Nanobody design against a YbaB/EbfC family protein

The starting design is a nanobody modelled against helices and neighboring loops of a YbaB/EbfC DNA-binding family protein from Streptosporangiaceae, possibly a single domain of it.

Target: MSVSTDDSDQLRSLSSWLEPEPELRGRVGAVERDPAPGTLGPVTEALQIALGSGGAVAALSGVVVAWLGSRPGDVTVKLVRGEDQIEVSAGRVRSLDAGKLVDLTAEIAKVLEDPDDR

Starting design: QVQLVEYGGGSVQAGGYLRLSCVASGSIFGILAIGWYRQAPGKERELVASITIGGNTNYADSVKGRFTISRDNAKNTVYLQMNSLKPEDTAVYYCAARRVTPSATAYWGQGTQVTVSS

The two are predicted to dock like this:
Amino acid sequence: MSVSTDDSDQLRSLSSWLEPEPELRGRVGAVERDPAPGTLGPVTEALQIALGSGGAVAALSGVVVAWLGSRPGDVTVKLVRGEDQIEVSAGRVRSLDAGKLVDLTAEIAKVLEDPDDR
Amino acid sequence: QVQLVEYGGGSVQAGGYLRLSCVASGSIFGILAIGWYRQAPGKERELVASITIGGNTNYADSVKGRFTISRDNAKNTVYLQMNSLKPEDTAVYYCAARRVTPSATAYWGQGTQVTVSS
């Protein structure tokens, strides 16, 4: 599956939050494209995440919500798995109390869950 | 997987102040909220204050206007500033963290004693 932001410079930060999770360790890769004219390096457009374990979707959803809550600005994360997708903004996450944060995390996990795993 | 350590407890006279710290380590990138609870002898543990990853705060009525909870997201440290302390604030103060999974289980610190003398 893929994870992208409307501020691609933050993808390295998001990756650094994902990689320590046991269910995600070694499963996060960068998707790069050729540098834009006048730039010096490849641009990270998205993260690719291998969802080979039963807990990986829940772990991913939780870390993304926590990461969004910690952002000082308003960044939006898009999560895509096949035909399923969801977008979540940092502003939305910061407005929620603890109970609603748990609900949002479960909502994201439910959208991205493989129906065949049920 | 989350370890919490409380600092800053001690003995003070009524009208004094203390500042508690809760330092989180381990699987910290999935913590959605951290709260302070207290338990006086012969009483049930009660919520004092909580703060979400996004900064949303909640306070018990008995401490509103006297206690302030704050968070340093970069250090995964939560502070409780306790002003205008009263003898009824005497308790063991516990830090608790709620992770994304399992959402029903909180992680607890060992507690720090706060004693307010009249």
């Amino acid at each position: 599956m893929s994870v992208s932001t409307d501020d691609s410079d933050q993808l390295r930060s998001l990756s650094s939050w994902l990689e320590p999770e046991p269910e995600l360790r070694g499963r996060v890769g960068a998707v790069e494209r050729d540098p834009a004219p006048g730039t010096l390096g490849p641009v990270t457009e998205a993260l690719q995440i291998a969802l080979g374990s039963g807990g990986a979707v829940a772990a991913l959803s939780g870390v993304v919500v926590a990461w969004l809550g910690s952002r000082p600005g308003d960044v939006t994360v898009k999560l895509v798995r096949g035909e399923d997708q969801i977008e979540v903004s940092a502003g939305r996450v910061r407005s929620l109390d603890a109970g609603k944060l748990v609900d949002l995390t479960a909502e994201i996990a439910k959208v991205l869950e493989d129906p065949d795993d049920r | 997987q989350v370890q919490l350590v409380e600092y800053g407890g001690g003995s003070v006279q009524a009208g004094g102040y203390l500042r508690l710290s809760c330092v989180a380590s381990g699987s910290i990138f999935g913590i959605l909220a951290i709260g302070w609870y207290r338990q006086a002898p012969g009483k049930e543990r009660e919520l004092v204050a909580s703060i979400t990853i996004g900064g949303n705060t909640n306070y018990a009525d008995s401490v509103k206007g006297r206690f302030t909870i704050s968070r340093d997201n970069a250090k995964n440290t939560v502070y409780l500033q306790m002003n205008s302390l009263k003898p009824e604030d005497t308790a063991v103060y516990y830090c608790a963290a709620r992770r994304v999974t399992p959402s029903a289980t909180a992680y607890w610190g060992q507690g720090t004693q706060v004693t307010v003398s009249s």

Numbering is sequential along each chain, rather than by an antibody scheme. In CDR1, Phe29 rests against target Trp17 and Pro20, and Leu32 against target Val65, Ala66, Leu101 and Val102. In CDR2, Thr52 meets target Asp97, Ala98 and Leu101, Ile53 covers target Ala66, Gly69 and Ser70, and Asn56 touches target Asp97. From CDR3, Arg99 forms a salt bridge with target Glu21, while Val100 lies against target Gly62 and Thr105.

All structures and outcomes here are computed, not measured. Each design modifies the template, the best design so far, and is compared with it. Substitutions carry forward only when their design becomes the template.

1. N56Y with R99F is predicted to impair binding. Originally, Asn56 touches target Asp97 and Arg99 pairs with target Glu21. Phenylalanine cannot form that salt bridge, a plausible cost, but the design has no reliable pose to show where either ring goes.

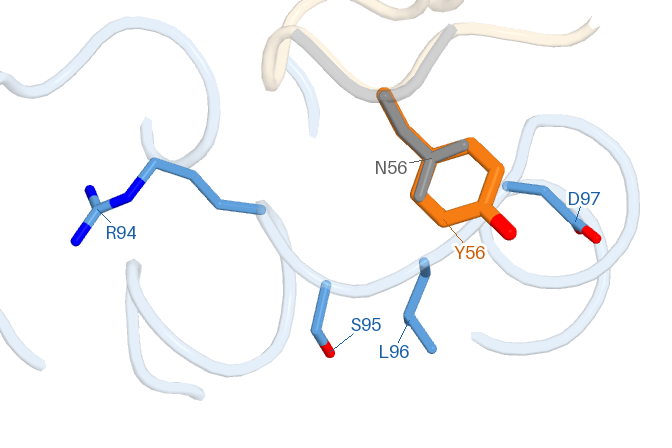
N56Y near target Arg94, Ser95, Leu96 and Asp97, with the old side chain gray, the new one orange and target residues blue. The close-ups each come from a single predicted structure, whose polar contacts are dashed; the description keeps to bonds found in a majority of the models.

2. T52K and R98H together are computed to be strongly unfavorable. Thr52 fits against target Asp97, Ala98 and Leu101, whereas Arg98 only grazes target Val102. A long, charged lysine may suit the compact threonine site poorly despite the nearby aspartate, though the new placement is too uncertain to tell.

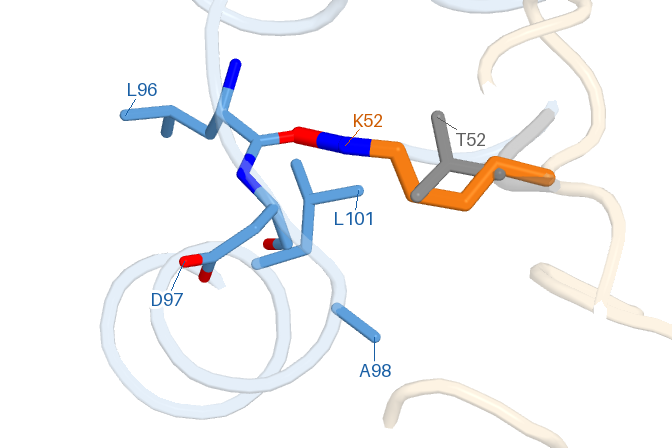
T52K beside target Leu96, Asp97, Ala98 and Leu101.

3. With R98N and R99Y, predicted binding is reduced. The pair removes two positive charges, including the partner of target Glu21. No dependable pose emerges, so blaming the salt bridge over Arg98's faint contact with target Val102 is an inference.

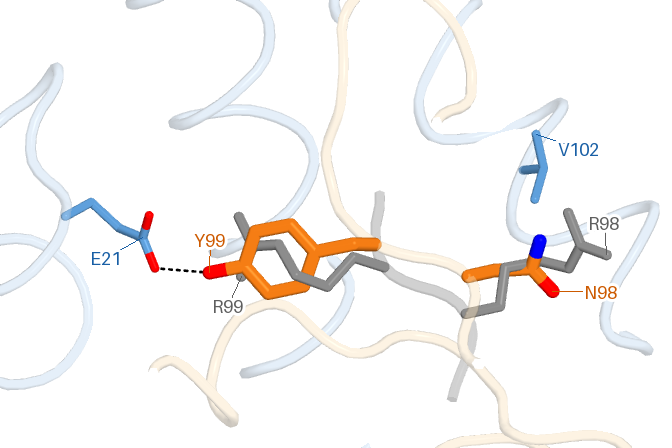
R98N and R99Y with target Glu21 and Val102.

4. Combining I34M and T101G is predicted to improve binding, and this design becomes the template. Neither position touches the target consistently before or after, so contacts do not explain the gain. Methionine could alter packing within the nanobody, and glycine could loosen CDR3.

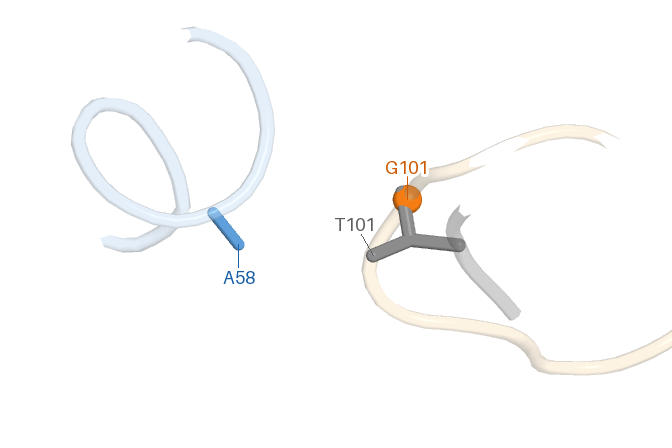
T101G near target Ala58.

5. R98S leaves predicted binding essentially unchanged, and the template keeps Arg98. The arginine now lies against target Val102, a contact the short serine loses. Its charge and reach apparently contribute little beside this nonpolar residue.

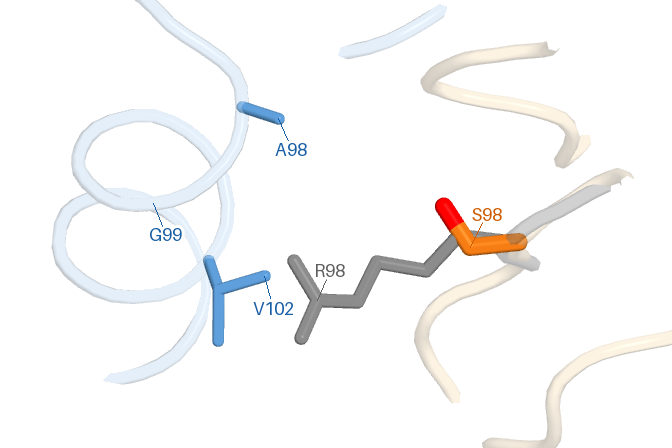
R98S with target Ala98, Gly99 and Val102.

6. The predicted effect of S103G is positive, making it the new template. Neither serine nor glycine holds a steady target contact, but the adjacent binder Pro102 now reaches target Glu23. Glycine permits backbone angles that other residues resist, which may let CDR3 settle against the target.

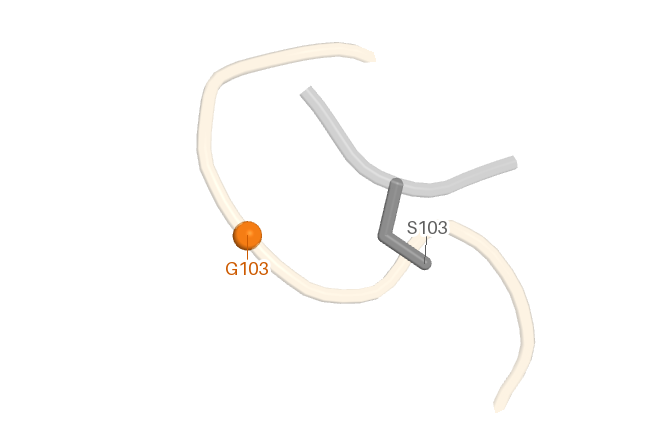
S103G with the old binder overlaid on the new pose, and no target residue close enough to draw.

7. G30Q is computed to be unfavorable. Gly30 merely brushes target Glu21 and Ala66, while glutamine hydrogen-bonds to Glu21 and contacts target Ala59, Gly62 and Val63. Binder Pro102 also gains target Ala58. The added contacts do not explain the decline; a side chain here may crowd the helix or strain CDR1.

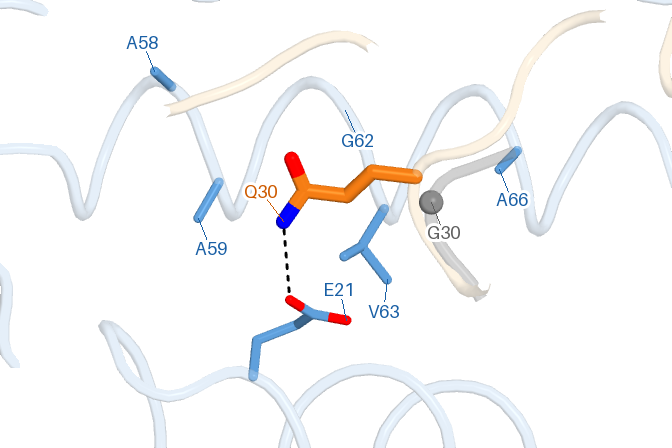
G30Q among target Glu21, Ala58, Ala59, Gly62, Val63 and Ala66.

8. F29I plus T52N is predicted to be very damaging. It removes the ring lying against target Trp17 and Pro20 and puts a more polar side chain where Thr52 meets target Ala98 and Leu101. Either could weaken nonpolar packing, but the pose is unreliable.

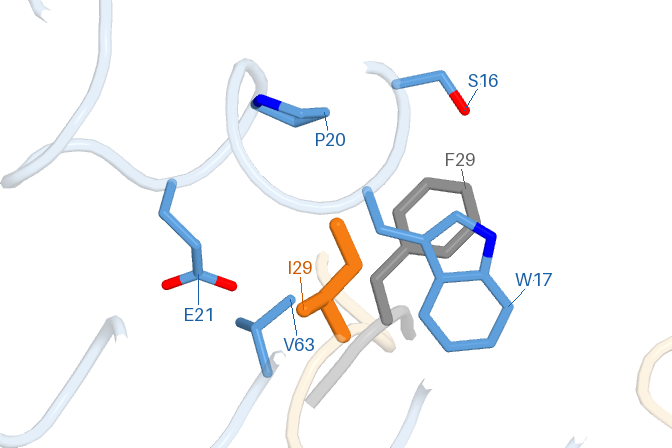
F29I overlaid on the earlier design's pose, near target Trp17, Pro20 and Val63.

9. R98L with A106R is predicted to be advantageous, and both enter the template. Leu98 keeps the arginine's contact with target Val102 and adds target Ala98, while binder Pro102 gains target Ala58. Position 106 has no steady contact as alanine or arginine. Leucine's match to this hydrophobic patch is an appealing explanation, although the substitutions are not tested separately.

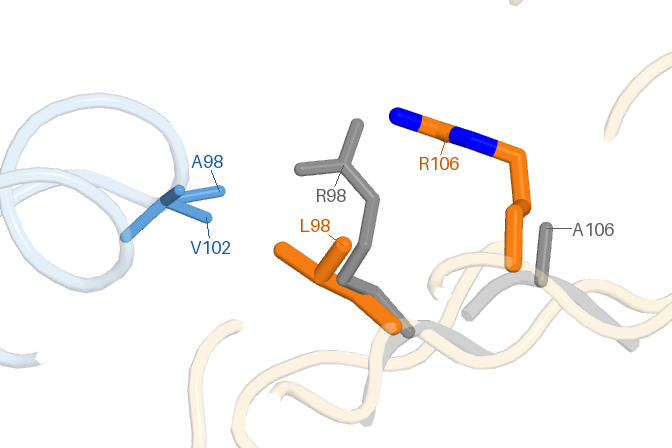
R98L and A106R, with target Ala98 and Val102.

10. Predicted binding is reduced by L32M and R99K. Met32 keeps target Val65 and Leu101 but trades target Ala66 for Gly62 and Thr105, and Lys99 preserves the salt bridge to target Glu21. Binder Leu98 loses target Ala98, and binder Pro102 loses target Glu23 and Ala58. Even these conservative replacements appear to unsettle CDR3.

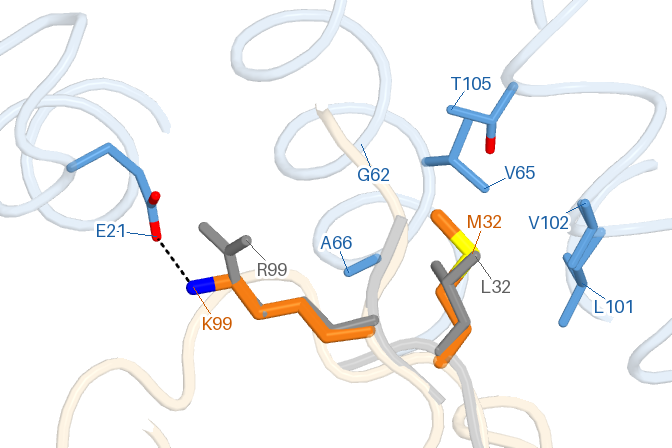
L32M and R99K with target Glu21, Gly62, Val65, Ala66, Leu101 and Thr105.

11. S27K and L98F have a strongly negative predicted effect. Ser27 skims target Glu21, but lysine lies against target Pro22 and forms no salt bridge. Phe98 gives up leucine's contacts with target Ala98 and Val102, and binder Val100 also loses that valine. The rigid ring may fit poorly where branched leucine sits.

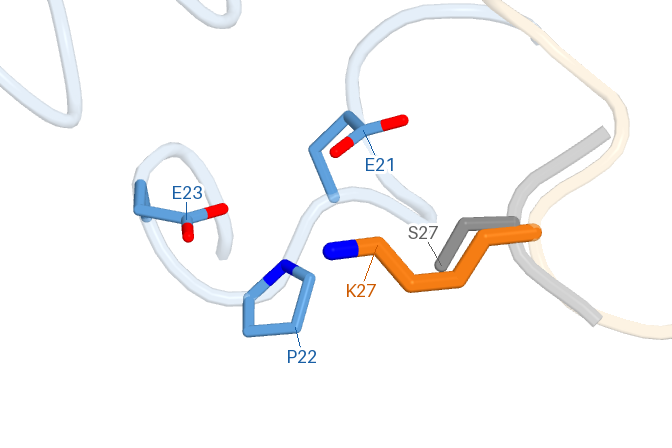
S27K near target Glu21, Pro22 and Glu23.

12. Pairing G30M with L98Q is predicted to impair binding severely. Methionine turns glycine's glancing contacts into packing against target Glu21, Ala59, Gly62 and Val63, while the polar Gln98 retains target Val102 but loses target Ala98. Binder Arg99's salt bridge disappears, perhaps because methionine crowds its partner, Glu21.

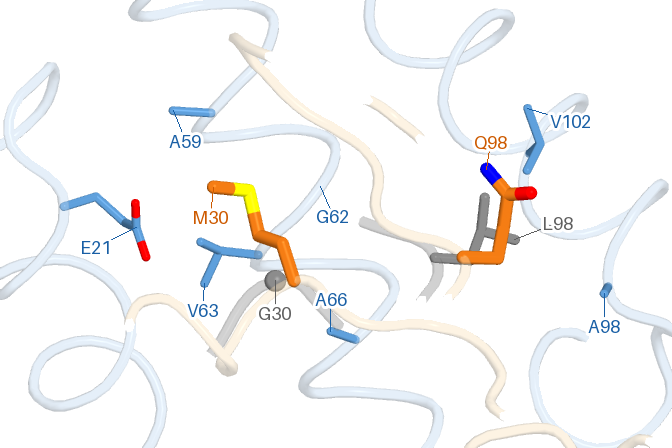
G30M and L98Q with target Glu21, Ala59, Gly62, Val63, Ala98 and Val102.

13. I53N with L98F is computed to be unfavorable. Asn53 hydrogen-bonds to the backbone of target Ala66 and keeps target Gly69, but loses target Ser70. Phe98 leaves target Ala98 and scarcely reaches target Val102. Binder Ala33 and Leu32 pick up those two residues, while binder Pro102 loses target Ala58. The new contacts seemingly fail to make up for the lost aliphatic packing.

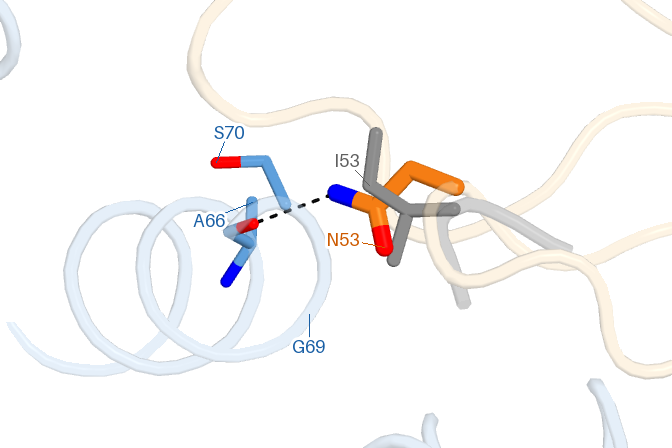
I53N against target Ala66, Gly69 and Ser70.

14. Under L98V and R99N, predicted binding is sharply reduced. Valine has less reach than leucine toward target Ala98 and Val102, and neutral asparagine cannot form the salt bridge with target Glu21. As with the earlier uncharged replacements of Arg99, the model finds no trustworthy pose.

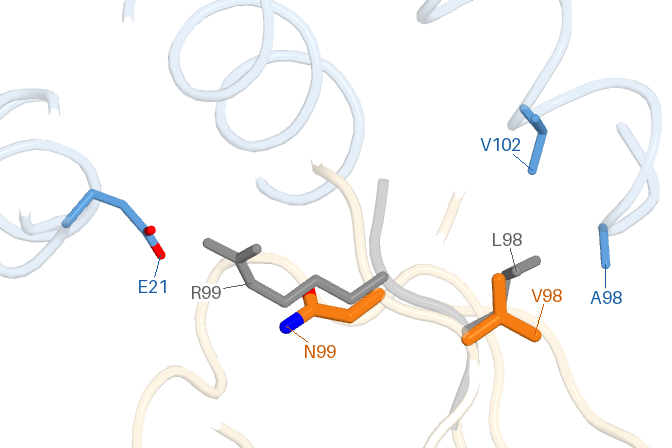
L98V and R99N with target Glu21, Ala98 and Val102.

15. F29V alone is predicted to impair binding. Valine still touches target Trp17 but exchanges target Pro20 for Val63. Binder Leu98, Val100 and Pro102 also lose target Ala98, Val102 and Ala58, respectively. The broad ring probably bridges tryptophan and proline in a way that steadies the whole nanobody.

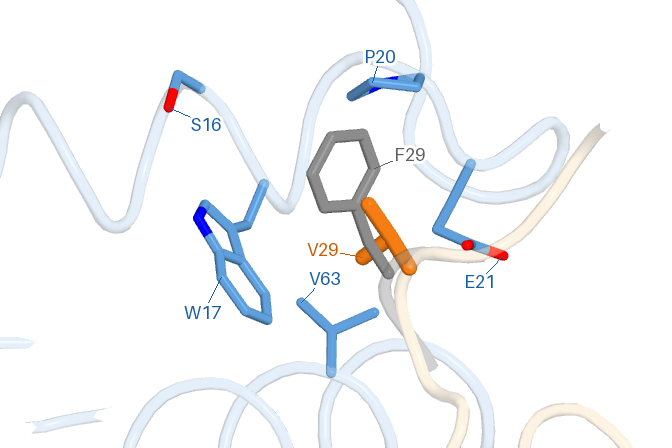
F29V near target Trp17, Pro20 and Val63.

16. L98D with G101T is predicted to be highly damaging. Aspartate brings a charge toward target Ala98 and Val102 and holds neither. The restored Thr101 presses on target Ala59 and Gly62, where glycine only skims target Ala58 and Ala59. Binder Val100 loses target Val102, and binder Pro102 loses target Gly55 and Ala58, suggesting that CDR3 is pushed off the helices.

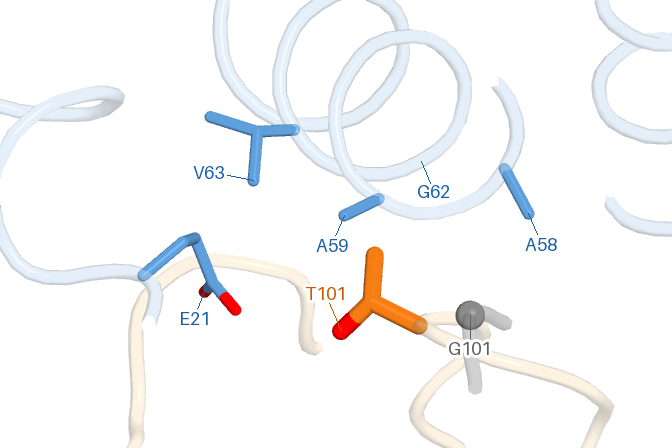
G101T beside target Ala58, Ala59, Gly62 and Val63.

17. The predicted effect of I31Y and P102L is markedly negative. Tyrosine loses Ile31's faint contact with target Ala66. Leu102 keeps target Glu23 but gives up proline's contacts with target Gly55, Ala58 and Ala59, and binder Leu98 loses target Ala98. Proline's compact ring may both shape the loop and suit this flat stretch of helix.

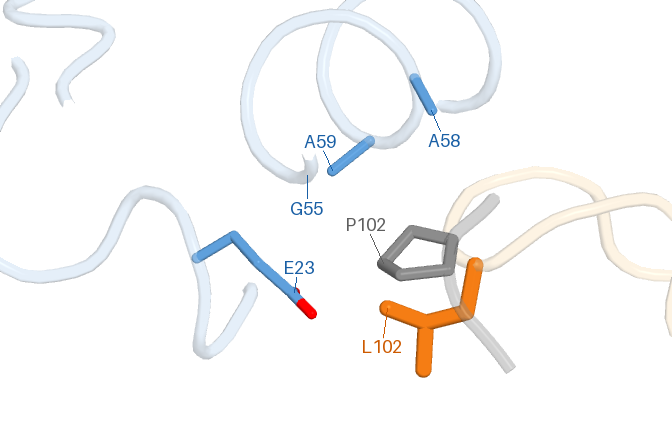
P102L with target Glu23, Gly55, Ala58 and Ala59.

18. F29L and I53P are computed to be strongly unfavorable. Leu29 retains target Trp17 without Pro20, and Pro53 leaves target Ala66, only grazing target Gly69 and Ser70. In the binder, Ala33 gains target Ala98, Val100 moves from target Val102 to Gly62, and Pro102 loses target Ala58. Thinner packing at both substituted sites probably lets the nanobody shift.

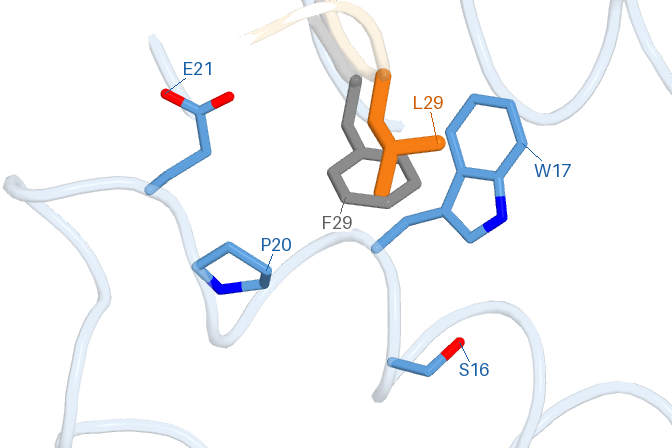
F29L near target Ser16, Trp17, Pro20 and Glu21.

The best design overall is design 9, carrying I34M, R98L, T101G, S103G and A106R. Its predicted binding is much improved over the start, with moderate confidence in the modelled interface.

Final design: QVQLVEYGGGSVQAGGYLRLSCVASGSIFGILAMGWYRQAPGKERELVASITIGGNTNYADSVKGRFTISRDNAKNTVYLQMNSLKPEDTAVYYCAALRVGPGATRYWGQGTQVTVSS

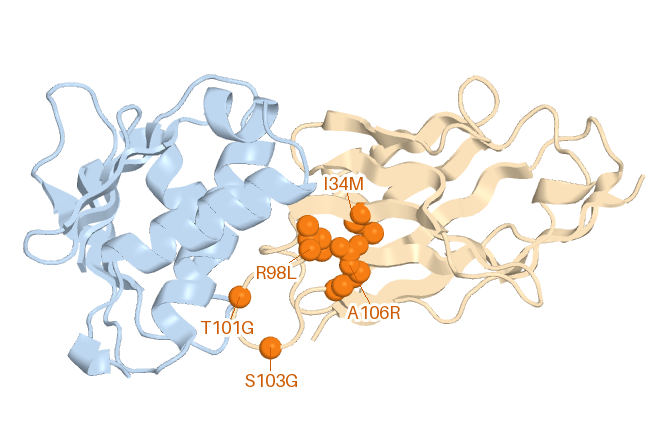
The whole final complex, with the target pale blue, the binder pale orange and side chains that differ from the start as orange spheres.

The predictions favor close, mostly nonpolar packing supported by a salt bridge. They prefer an aromatic Phe29 across target Trp17 and Pro20, branched Leu32 and Ile53 along the helix around target Ala66, and compact Thr52 beside target Asp97, Ala98 and Leu101. In CDR3, they favor Leu98 on target Ala98 and Val102, Arg99 paired with target Glu21, Val100 on target Val102 and Thr105, and Pro102 against target Glu23, Gly55, Ala58 and Ala59. Glycine suits binder positions 30 and 103, and possibly 101.

The predictions argue against bulk at binder position 30, smaller aliphatic residues at 29, an uncharged residue at 99, and aromatic or acidic replacements for Leu98. The preferences for Phe29, Gly30 and Gly103 rest on single substitutions; the others are inferred from paired changes or contacts and are less certain. An added hydrogen bond is not enough to improve predicted binding here, and changes that pull CDR3 away from the helices are best avoided.